Reading side-chain swaps in a nanobody against an ABM domain protein

The target, an ABM domain-containing protein from Actinomycetes: MPVMEVTRLRVASDKAAALGEARPAMLAAFSERPGFVRADLVRLSENEWLDLIVWESSADFAESRRRGADSPAVATFFAAIDAVIAGEEGQLWEA

The starting binder, a 113-residue nanobody: DVQLVESGGGLVQPGGSLRLSCAASESLDGLPPMAWYRQGPGEQRELVAVILPFDYPYYADSVKGRFTISRDNAKNMVYLLMSNLRPEDTAVYYCNRYEDGPWGQGTQVTVSS

Folding the sequences together gives this model.
């Protein structure tokens, strides 16, 4: 059953460009992880962002968390983030 | 401004272990990624380890598998556990946000037989 990883992030405005520039390589690394479906990075305001990542299952999401920053591409993306404000897991609900 | 104080350095034999501590003056929850750096004699300062969002660790290749970065938010502490130390790990170790300074005094680690 697909799940969505919903993460609200604080990113300093002067790190926004670095975050965006690191995203393609981070996604390439994530696409190699079991169950990765898609992701959207949303800028909510000057310093707040939302990262929305769909996984085929909760187990696949858990495995992704276990791998963490397992490559330079992933580490570079996370290094641009100042803080995780909130993180949630939800079931993907289709009408 | 957050004040950061490094401690825990010392003289240790090759293969030994040491735990460095970084005391922060306020909560780590709202801070950018915290990192350990080191500077050897006549060398430039280099990144050793960083603790990223979700407490994801990331390490320089030279220390991967030997060093462990961690934090204790209740105590406002960041740690670097160094195992299987080698003479080339000899350096002054600095704790800082994932940025270029300002730098404190650091803590000296000397690995010698």
């Amino acid at each position: 059953m697909p799940v969505m990883e919903v993460t609200r992030l604080r990113v300093a405005s002067d790190k926004a460009a670095a975050l965006g520039e690191a995203r393609p390589a981070m996604l390439a690394a994530f696409s190699e992880r079991p169950g990765f479906v898609r992701a959207d990075l949303v800028r909510l305001s000057e310093n707040e962002w939302l990262d929305l990542i769909v996984w085929e299952s909760s187990a696949d999401f858990a495995e992704s968390r276990r791998r963490g920053a397992d490559s330079p591409a992933v580490a570079t993306f996370f290094a641009a983030i100042d803080a995780v404000i909130a993180g949630e897991e939800g079931q993907l609900w289709e009408a | 401004d957050v004040q950061l104080v490094e401690s825990g350095g010392g003289l240790v034999q090759p293969g030994g272990s040491l735990r460095l501590s970084c005391a922060a003056s306020e909560s780590l929850d709202g801070l950018p990624p915290m990192a350990w750096y080191r500077q050897g004699p006549g060398e430039q300062r280099e990144l050793v380890a960083v603790i990223l969002p979700f407490d994801y660790p990331y390490y320089a290749d030279s220390v991967k598998g030997r060093f462990t970065i961690s934090r204790d938010n209740a105590k406002n502490m960041v740690y670097l556990l160094m195992s299987n130390l080698r003479p080339e790990d000899t350096a002054v170790y600095y704790c800082n946000r994932y940025e270029d300074g300002p730098w404190g005094q650091g803590t000296q680690v000397t690995v010698s037989s």

The site combines helical residues of the target, including Arg65, Pro72, Ala75, Phe78 and Ala79, with nearby loops and strands. The nanobody meets it mainly through its CDR2 loop, where Leu52, Pro53, Phe54 and Tyr56 all contact target Phe78. Numbering is sequential along each chain, with no antibody scheme applied.

None of these binders has been made or assayed; all structures and binding effects are predictions. Each step alters the template, meaning the best design so far, and is compared with it. Swaps always refer to the binder.

1. What happens when L52D and Y58I are made together in CDR2? Result: A large predicted loss, and the starting design remains the template. Binder Leu52 originally lies against target Ala75, Phe78 and Ala79, and binder Tyr58 against target Pro72 and Ala75. The variant cannot be placed reliably on the target. Burying a carboxylate on so nonpolar a surface is probably costly, though either swap could be responsible.

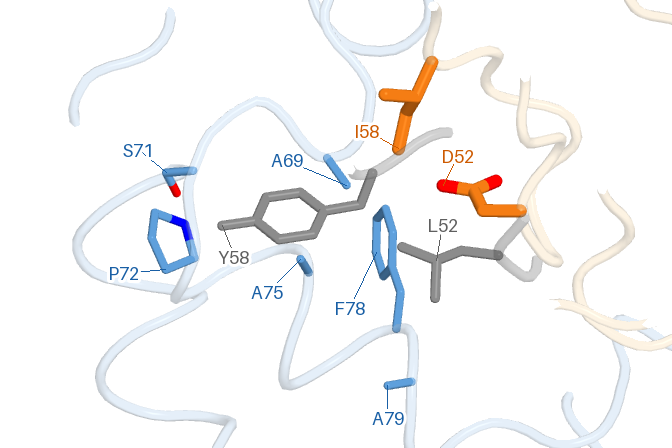
L52D and Y58I near target Pro72, Ala75, Phe78 and Ala79, with old side chains gray, new ones orange and target residues blue. These views use one predicted model apiece and draw its polar contacts as dashes; some don't hold up in repeat predictions, and the text doesn't count them.

2. How does the binder fare with L31S in CDR1 and D100S in CDR3? Result: The pair is predicted to be advantageous, and both swaps enter the template. Binder Leu31 only grazes target Asp82, and neither new serine makes a lasting contact. Nearby, however, binder Gly30 gains a backbone-to-backbone hydrogen bond with target Val84, and binder Pro33 meets target Ile81. CDR1 may be settling closer to the target, but neither swap can be credited alone.

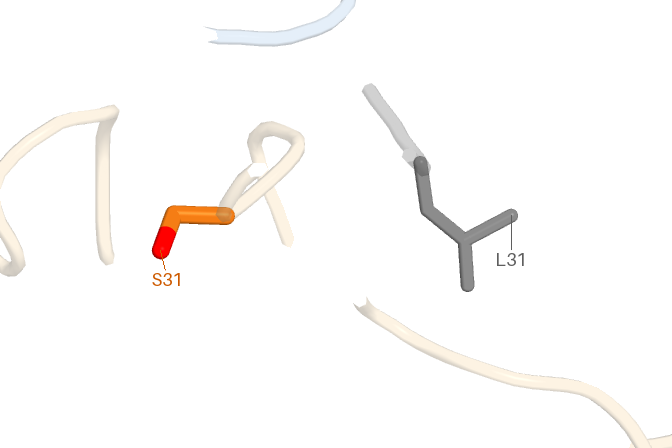
L31S, with the old binder laid onto the new pose and no target residue near enough to draw.

3. What follows from F54W and Y58R, both in CDR2? Result: The combination is computed to be unfavorable and is not kept. Binder Trp54 touches the same target residues as the phenylalanine: Thr7, Arg65, Phe78 and Val84. Binder Arg58 retains target Ala75 but trades the tyrosine's contacts with target Ser71 and Pro72 for a hydrogen bond to the target's Ala69 backbone. Binder Tyr56 also bonds to the backbone of target Arg65. These bonds apparently fail to offset lost ring packing or the extra bulk at 54.

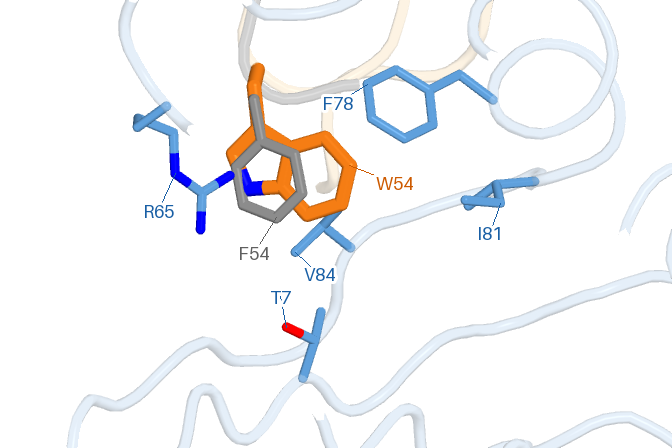
F54W with target Thr7, Arg65, Phe78, Ile81 and Val84.

4. What does L52N do by itself in CDR2? Result: It brings a large predicted loss, so the template stands. The leucine's fit against target Ala75, Phe78 and Ala79 gives way to an uncertain binding pose. Asparagine is similar in size and uncharged, which suggests that polarity alone is enough to upset this patch.

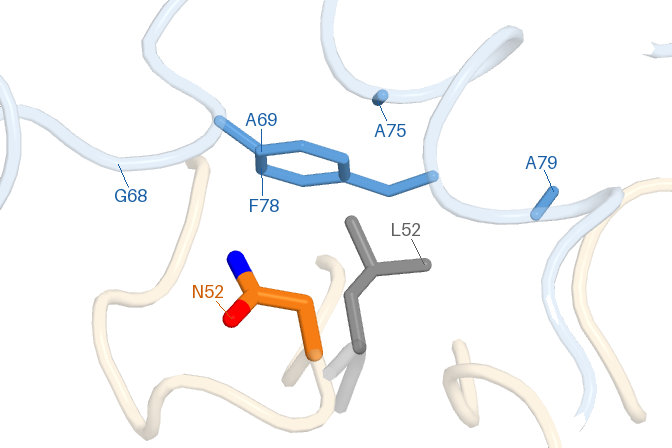
L52N with target Ala75, Phe78 and Ala79.

5. Next in CDR2 comes P53G. What is its effect? Result: The swap is predicted to be severely damaging and is dropped. Binder Pro53 rests on target Phe78 and Ile81, whereas the glycine variant has no dependable pose. Glycine removes the side chain and frees the backbone, so both packing and loop shape may suffer.

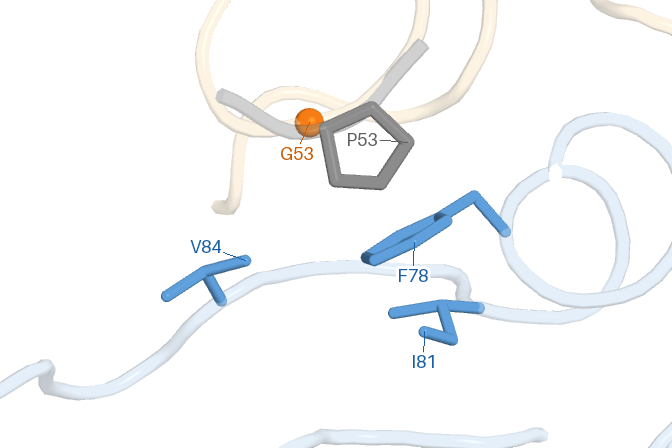
P53G near target Phe78, Ile81 and Val84, with the variant laid onto the earlier design's pose.

6. How do G30Y in CDR1 and F54V in CDR2 work out together? Result: They are computed to be highly unfavorable, and neither is kept. In the template, binder Gly30 makes its backbone bond to target Val84, and binder Phe54 reaches from target Thr7 and Val84 to Arg65 and Phe78. No convincing complex emerges afterward. Tyrosine could crowd the backbone pairing, valine could be too short, or both.

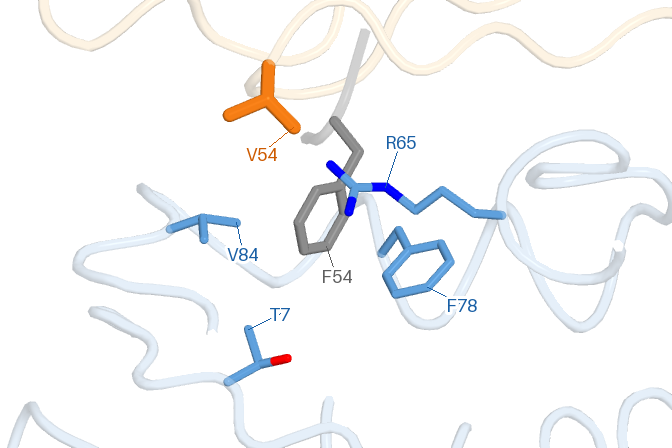
F54V with target Thr7, Arg65, Phe78 and Val84.

7. What comes of P53A in CDR2? Result: A predicted gain, and Ala53 joins the template. The alanine keeps target Ile81 while letting go of target Phe78, and CDR1 rearranges its contacts. Binder Gly30 and Pro33 release target Val84 and Ile81, respectively. Instead, binder Asp29 forms a salt bridge and a backbone hydrogen bond with target Arg10, and binder Ser31 pairs backbones with target Asp82. A methyl group may allow this shift while preserving packing and restraint that glycine cannot supply.

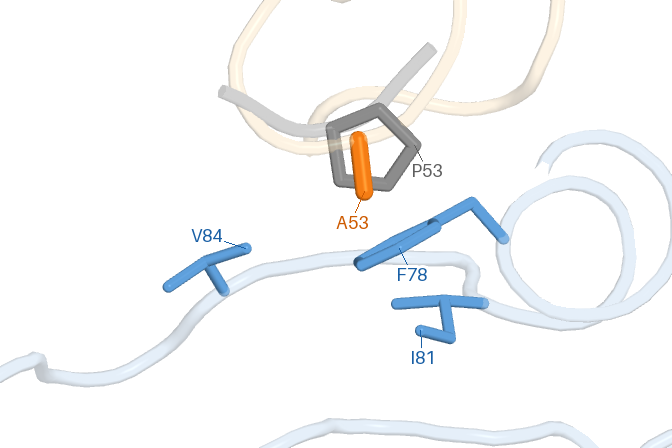
P53A with target Phe78, Ile81 and Val84.

8. Y56F removes a hydroxyl from CDR2. With what effect? Result: The swap is predicted to be tolerated, with no real change, so the template keeps Tyr56. The tyrosine lies over target Gly68, Ala69 and Phe78, and the phenylalanine over target Arg65, Gly68 and Phe78. The ring seems to do the work, leaving the hydroxyl dispensable.

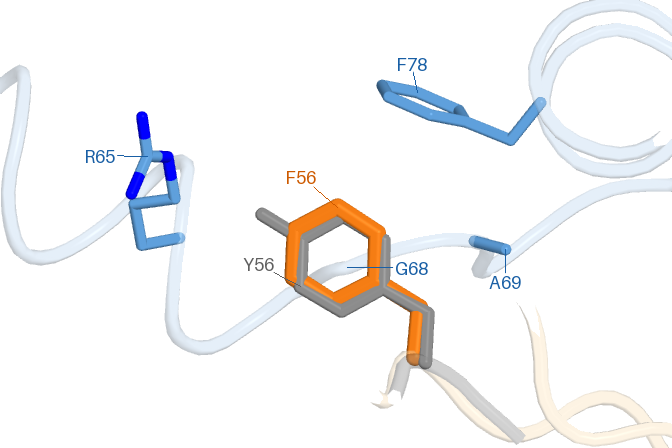
Y56F with target Arg65, Gly68, Ala69 and Phe78.

9. What is the outcome of S31G in CDR1 with Y56L in CDR2? Result: The pair gives a large predicted loss and is set aside. Binder Gly31 loses the backbone bond to target Asp82, only brushing it and Ile81. Binder Leu56 keeps target Gly68 and Phe78 but not Ala69. Binder Asp29 also releases target Arg10, and binder Tyr58 leaves target Pro72. A looser CDR1 and the missing flat ring may both contribute.

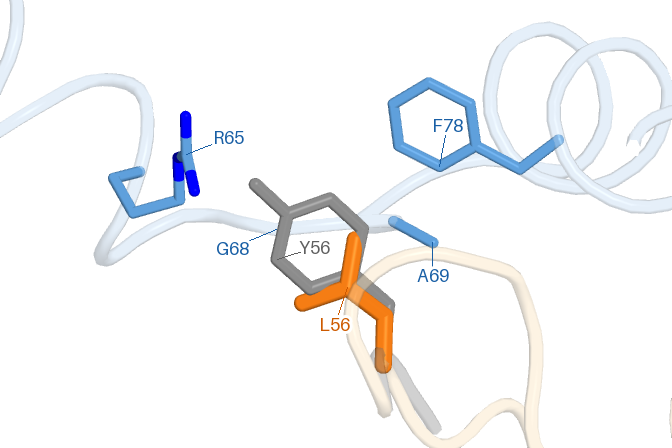
Y56L with target Arg65, Gly68, Ala69 and Phe78.

10. How does the template respond to S31P in CDR1 and S100A in CDR3? Result: This step is predicted to be damaging, and both serines stay. Binder Pro31 skims target Asp82 and Ala83 without the serine's backbone bond, although binder Pro33 regains target Ile81. Position 100 has no lasting contact either way. Proline lacks a backbone NH and restricts the loop, making it the likelier cause, but the swaps are not tested apart.

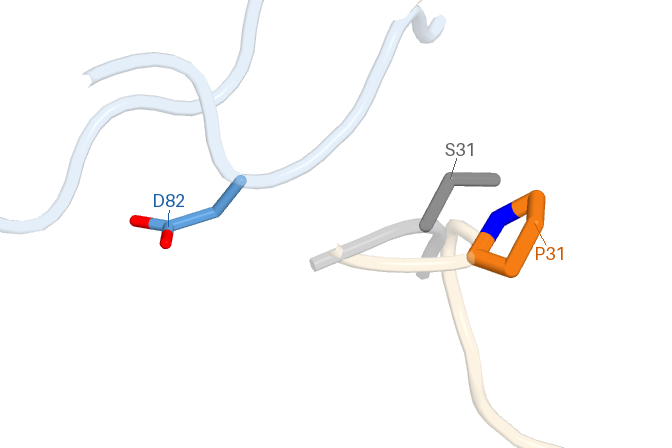
S31P with target Asp82.

11. What does P33H do in CDR1? Result: It is computed to be strongly unfavorable and goes no further. Binder His33 keeps the proline's contact with target Ala79 and adds hydrogen bonds to the backbone of target Phe78 and Ile81, while binder Ala53 now reaches target Phe78. Yet binder Asp29 and Ser31 lose their bonds to target Arg10 and Asp82. The larger side chain seems to win its contacts by displacing more valuable ones.

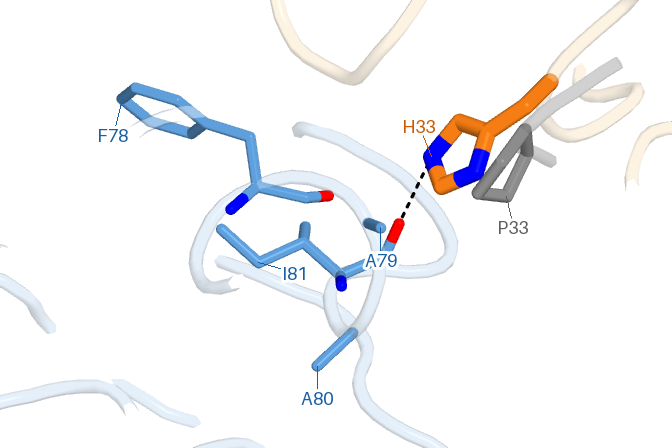
P33H with target Phe78, Ala79, Ala80 and Ile81.

12. F54A shrinks one CDR2 side chain as Y56W enlarges another. What is the net effect? Result: A large predicted loss leaves the template unchanged. Binder Ala54 hardly reaches target Val84 and gives up target Thr7, Arg65 and Phe78. Binder Trp56 covers target Gly68, Ala69 and Phe78, just as tyrosine does. The space vacated at 54 is the more obvious suspect, though the tryptophan cannot be cleared.

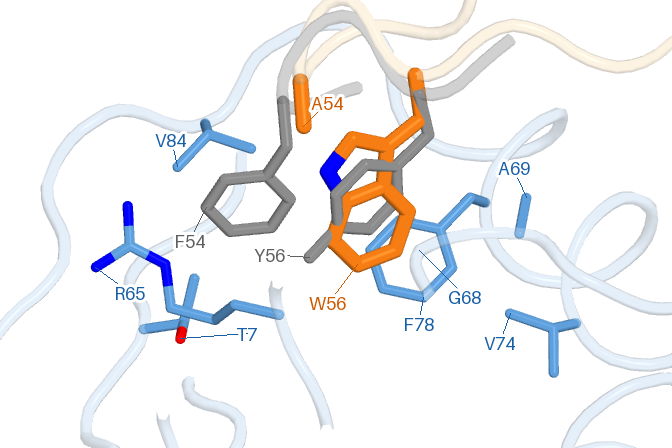
F54A and Y56W with target Thr7, Arg65, Gly68, Ala69, Phe78 and Val84.

13. How do P32A in CDR1 and F54Y in CDR2 fare? Result: Together they are predicted to be very damaging, and neither carries forward. Binder Ala32 grazes target Asp82 as the proline does, and binder Tyr54 keeps all the phenylalanine's partners. However, the backbone bonds from binder Asp29 to target Arg10 and binder Ser31 to target Asp82 disappear. Proline may brace CDR1, or the added hydroxyl may fit poorly; the local contacts do not settle it.

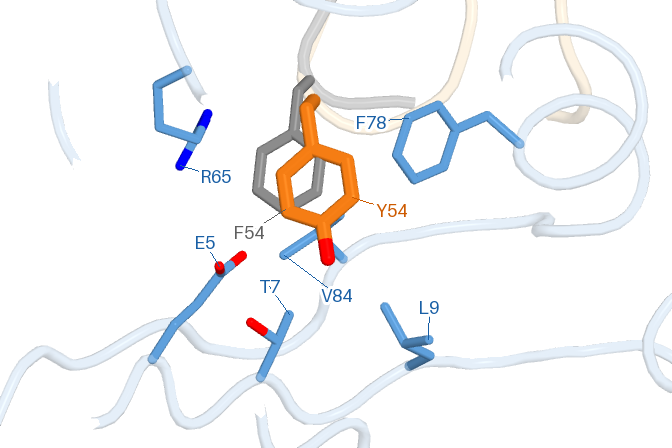
F54Y with target Glu5, Thr7, Leu9, Arg65, Phe78 and Val84.

14. What about A53S together with Y58V in CDR2? Result: The variant is computed to be much less favorable than the template, which stays. Binder Ala53 sits against target Ile81, and binder Tyr58 spans target Ser71, Pro72 and Ala75. After the swaps, the binder's placement is uncertain. Serine brings a hydroxyl to a nonpolar neighbor and valine lacks the ring's reach, so either could be at fault.

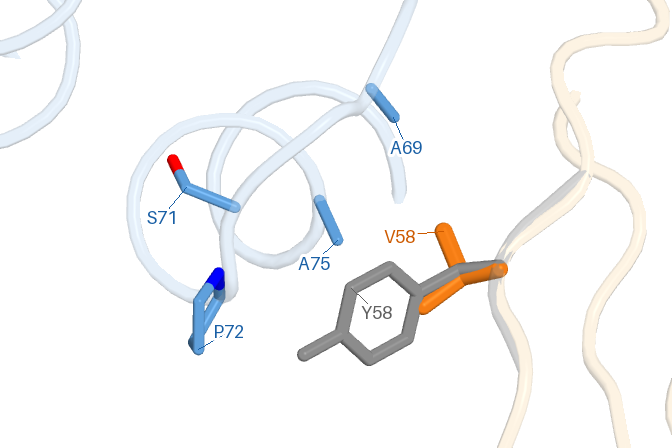
Y58V near target Ala69, Ser71, Pro72 and Ala75, with the variant laid onto the earlier design's pose.

15. What is the effect of D29I in CDR1? Result: This swap yields a large predicted loss and is discarded. Binder Asp29 holds target Arg10 by a salt bridge and a backbone hydrogen bond, whereas isoleucine finds no stable partner. The bond from binder Ser31 to target Asp82 goes too, suggesting that the charge pair helps position the loop.

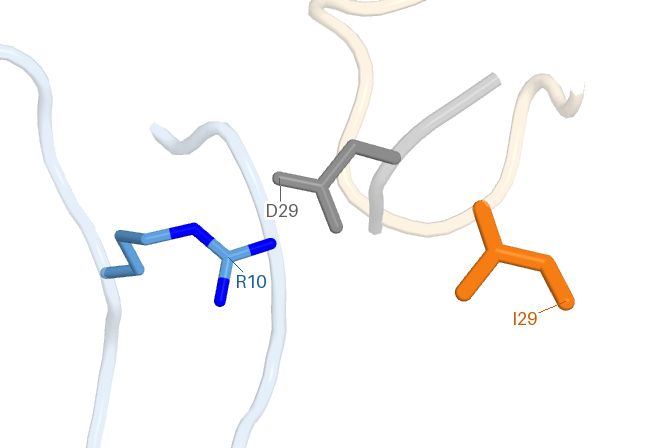
D29I with target Arg10.

16. How does Y56K play out in CDR2? Result: It is predicted to be highly damaging, and Tyr56 remains. With the ring gone from target Gly68, Ala69 and Phe78, no reliable pose is found. Flexible lysine offers no flat face, and its positive charge may be unwelcome near target Arg65.

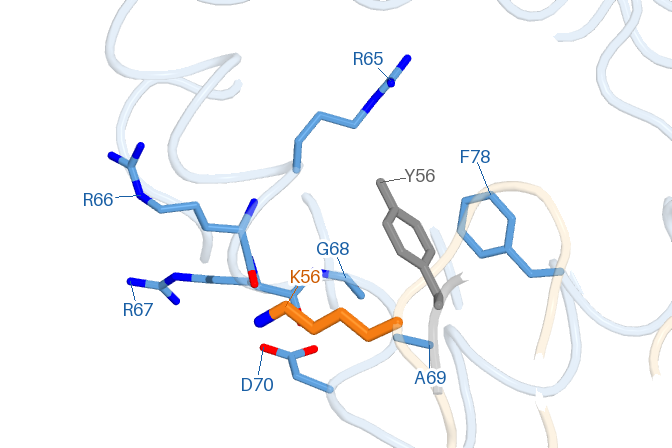
Y56K near target Arg65, Gly68, Ala69 and Phe78, with the variant laid onto the earlier design's pose.

17. What does L52V do in CDR2? Result: The predicted effect is essentially neutral, and the template retains leucine. Binder Val52 still lies against target Phe78 and Ala79, though no longer Ala75, while binder Ala53 picks up target Phe78. Set beside the asparagine variant, this suggests that nonpolar character matters more here than exact length.

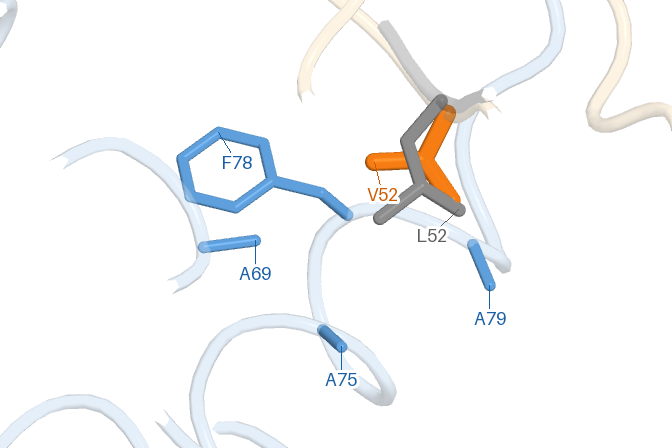
L52V with target Ala69, Ala75, Phe78 and Ala79.

18. What happens with P57I in CDR2? Result: The swap is computed to be very unfavorable and is not adopted. Either residue makes only glancing contact with target Ala69. Binder Tyr56 gains target Arg65, but binder Asp29 and Ser31 lose their bonds to target Arg10 and Asp82. The effect looks indirect: proline may shape CDR2 so that both loops can engage at once.

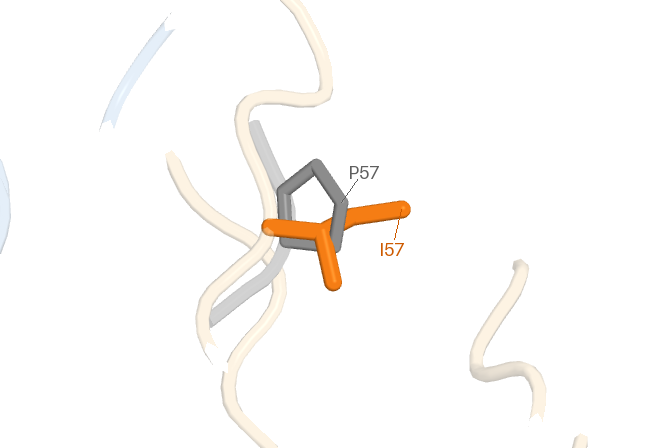
P57I, with no target residue near enough to draw.

19. And what does P57V do at the same position? Result: A large predicted loss, so Pro57 stays. Valine also just skims target Ala69, binder Tyr56 again meets target Arg65, and the same CDR1 bonds vanish. The shared pattern points toward a need for proline's backbone constraint, or a poor fit for side chains that branch close to the backbone.

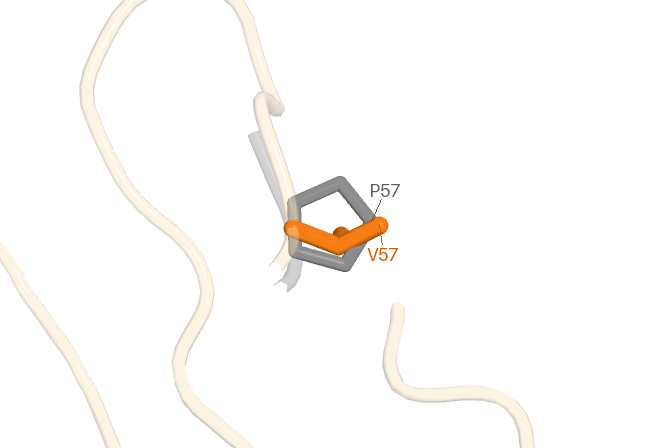
P57V, with no target residue close enough to be shown.

The best design overall is the template from step 7, carrying L31S, P53A and D100S. It is predicted to be far more favorable than the start, and its interface is modelled with confidence.

Its sequence: DVQLVESGGGLVQPGGSLRLSCAASESLDGSPPMAWYRQGPGEQRELVAVILAFDYPYYADSVKGRFTISRDNAKNMVYLLMSNLRPEDTAVYYCNRYESGPWGQGTQVTVSS

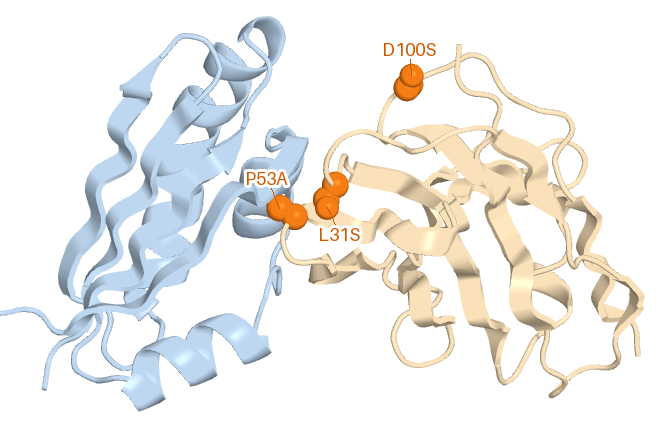
The final complex, with the target pale blue, the binder pale orange and side chains that differ from the start as orange spheres.

For this target, the predictions favor nonpolar CDR2 packing around target Phe78. On the binder, that means leucine or valine at 52, alanine at 53 against target Ile81, and tyrosine or phenylalanine at 56. Phe54 and Tyr58 also appear worth keeping, although they are only ever replaced alongside other swaps. Binder Tyr98 adds a contact with target Ala79.

In CDR1, the predictions favor a polar anchor: binder Asp29 paired with target Arg10, and binder Ser31 bonded through its backbone to target Asp82. Binder Pro33 and Pro57 seem to support this arrangement, and Pro32 may as well.

The choices predicted to be damaging include a polar side chain at 52, glycine at 53, lysine at 56, histidine at 33, isoleucine at 29, and isoleucine or valine at 57. Even a swap that adds hydrogen bonds is best avoided if it pulls CDR1 from its anchor.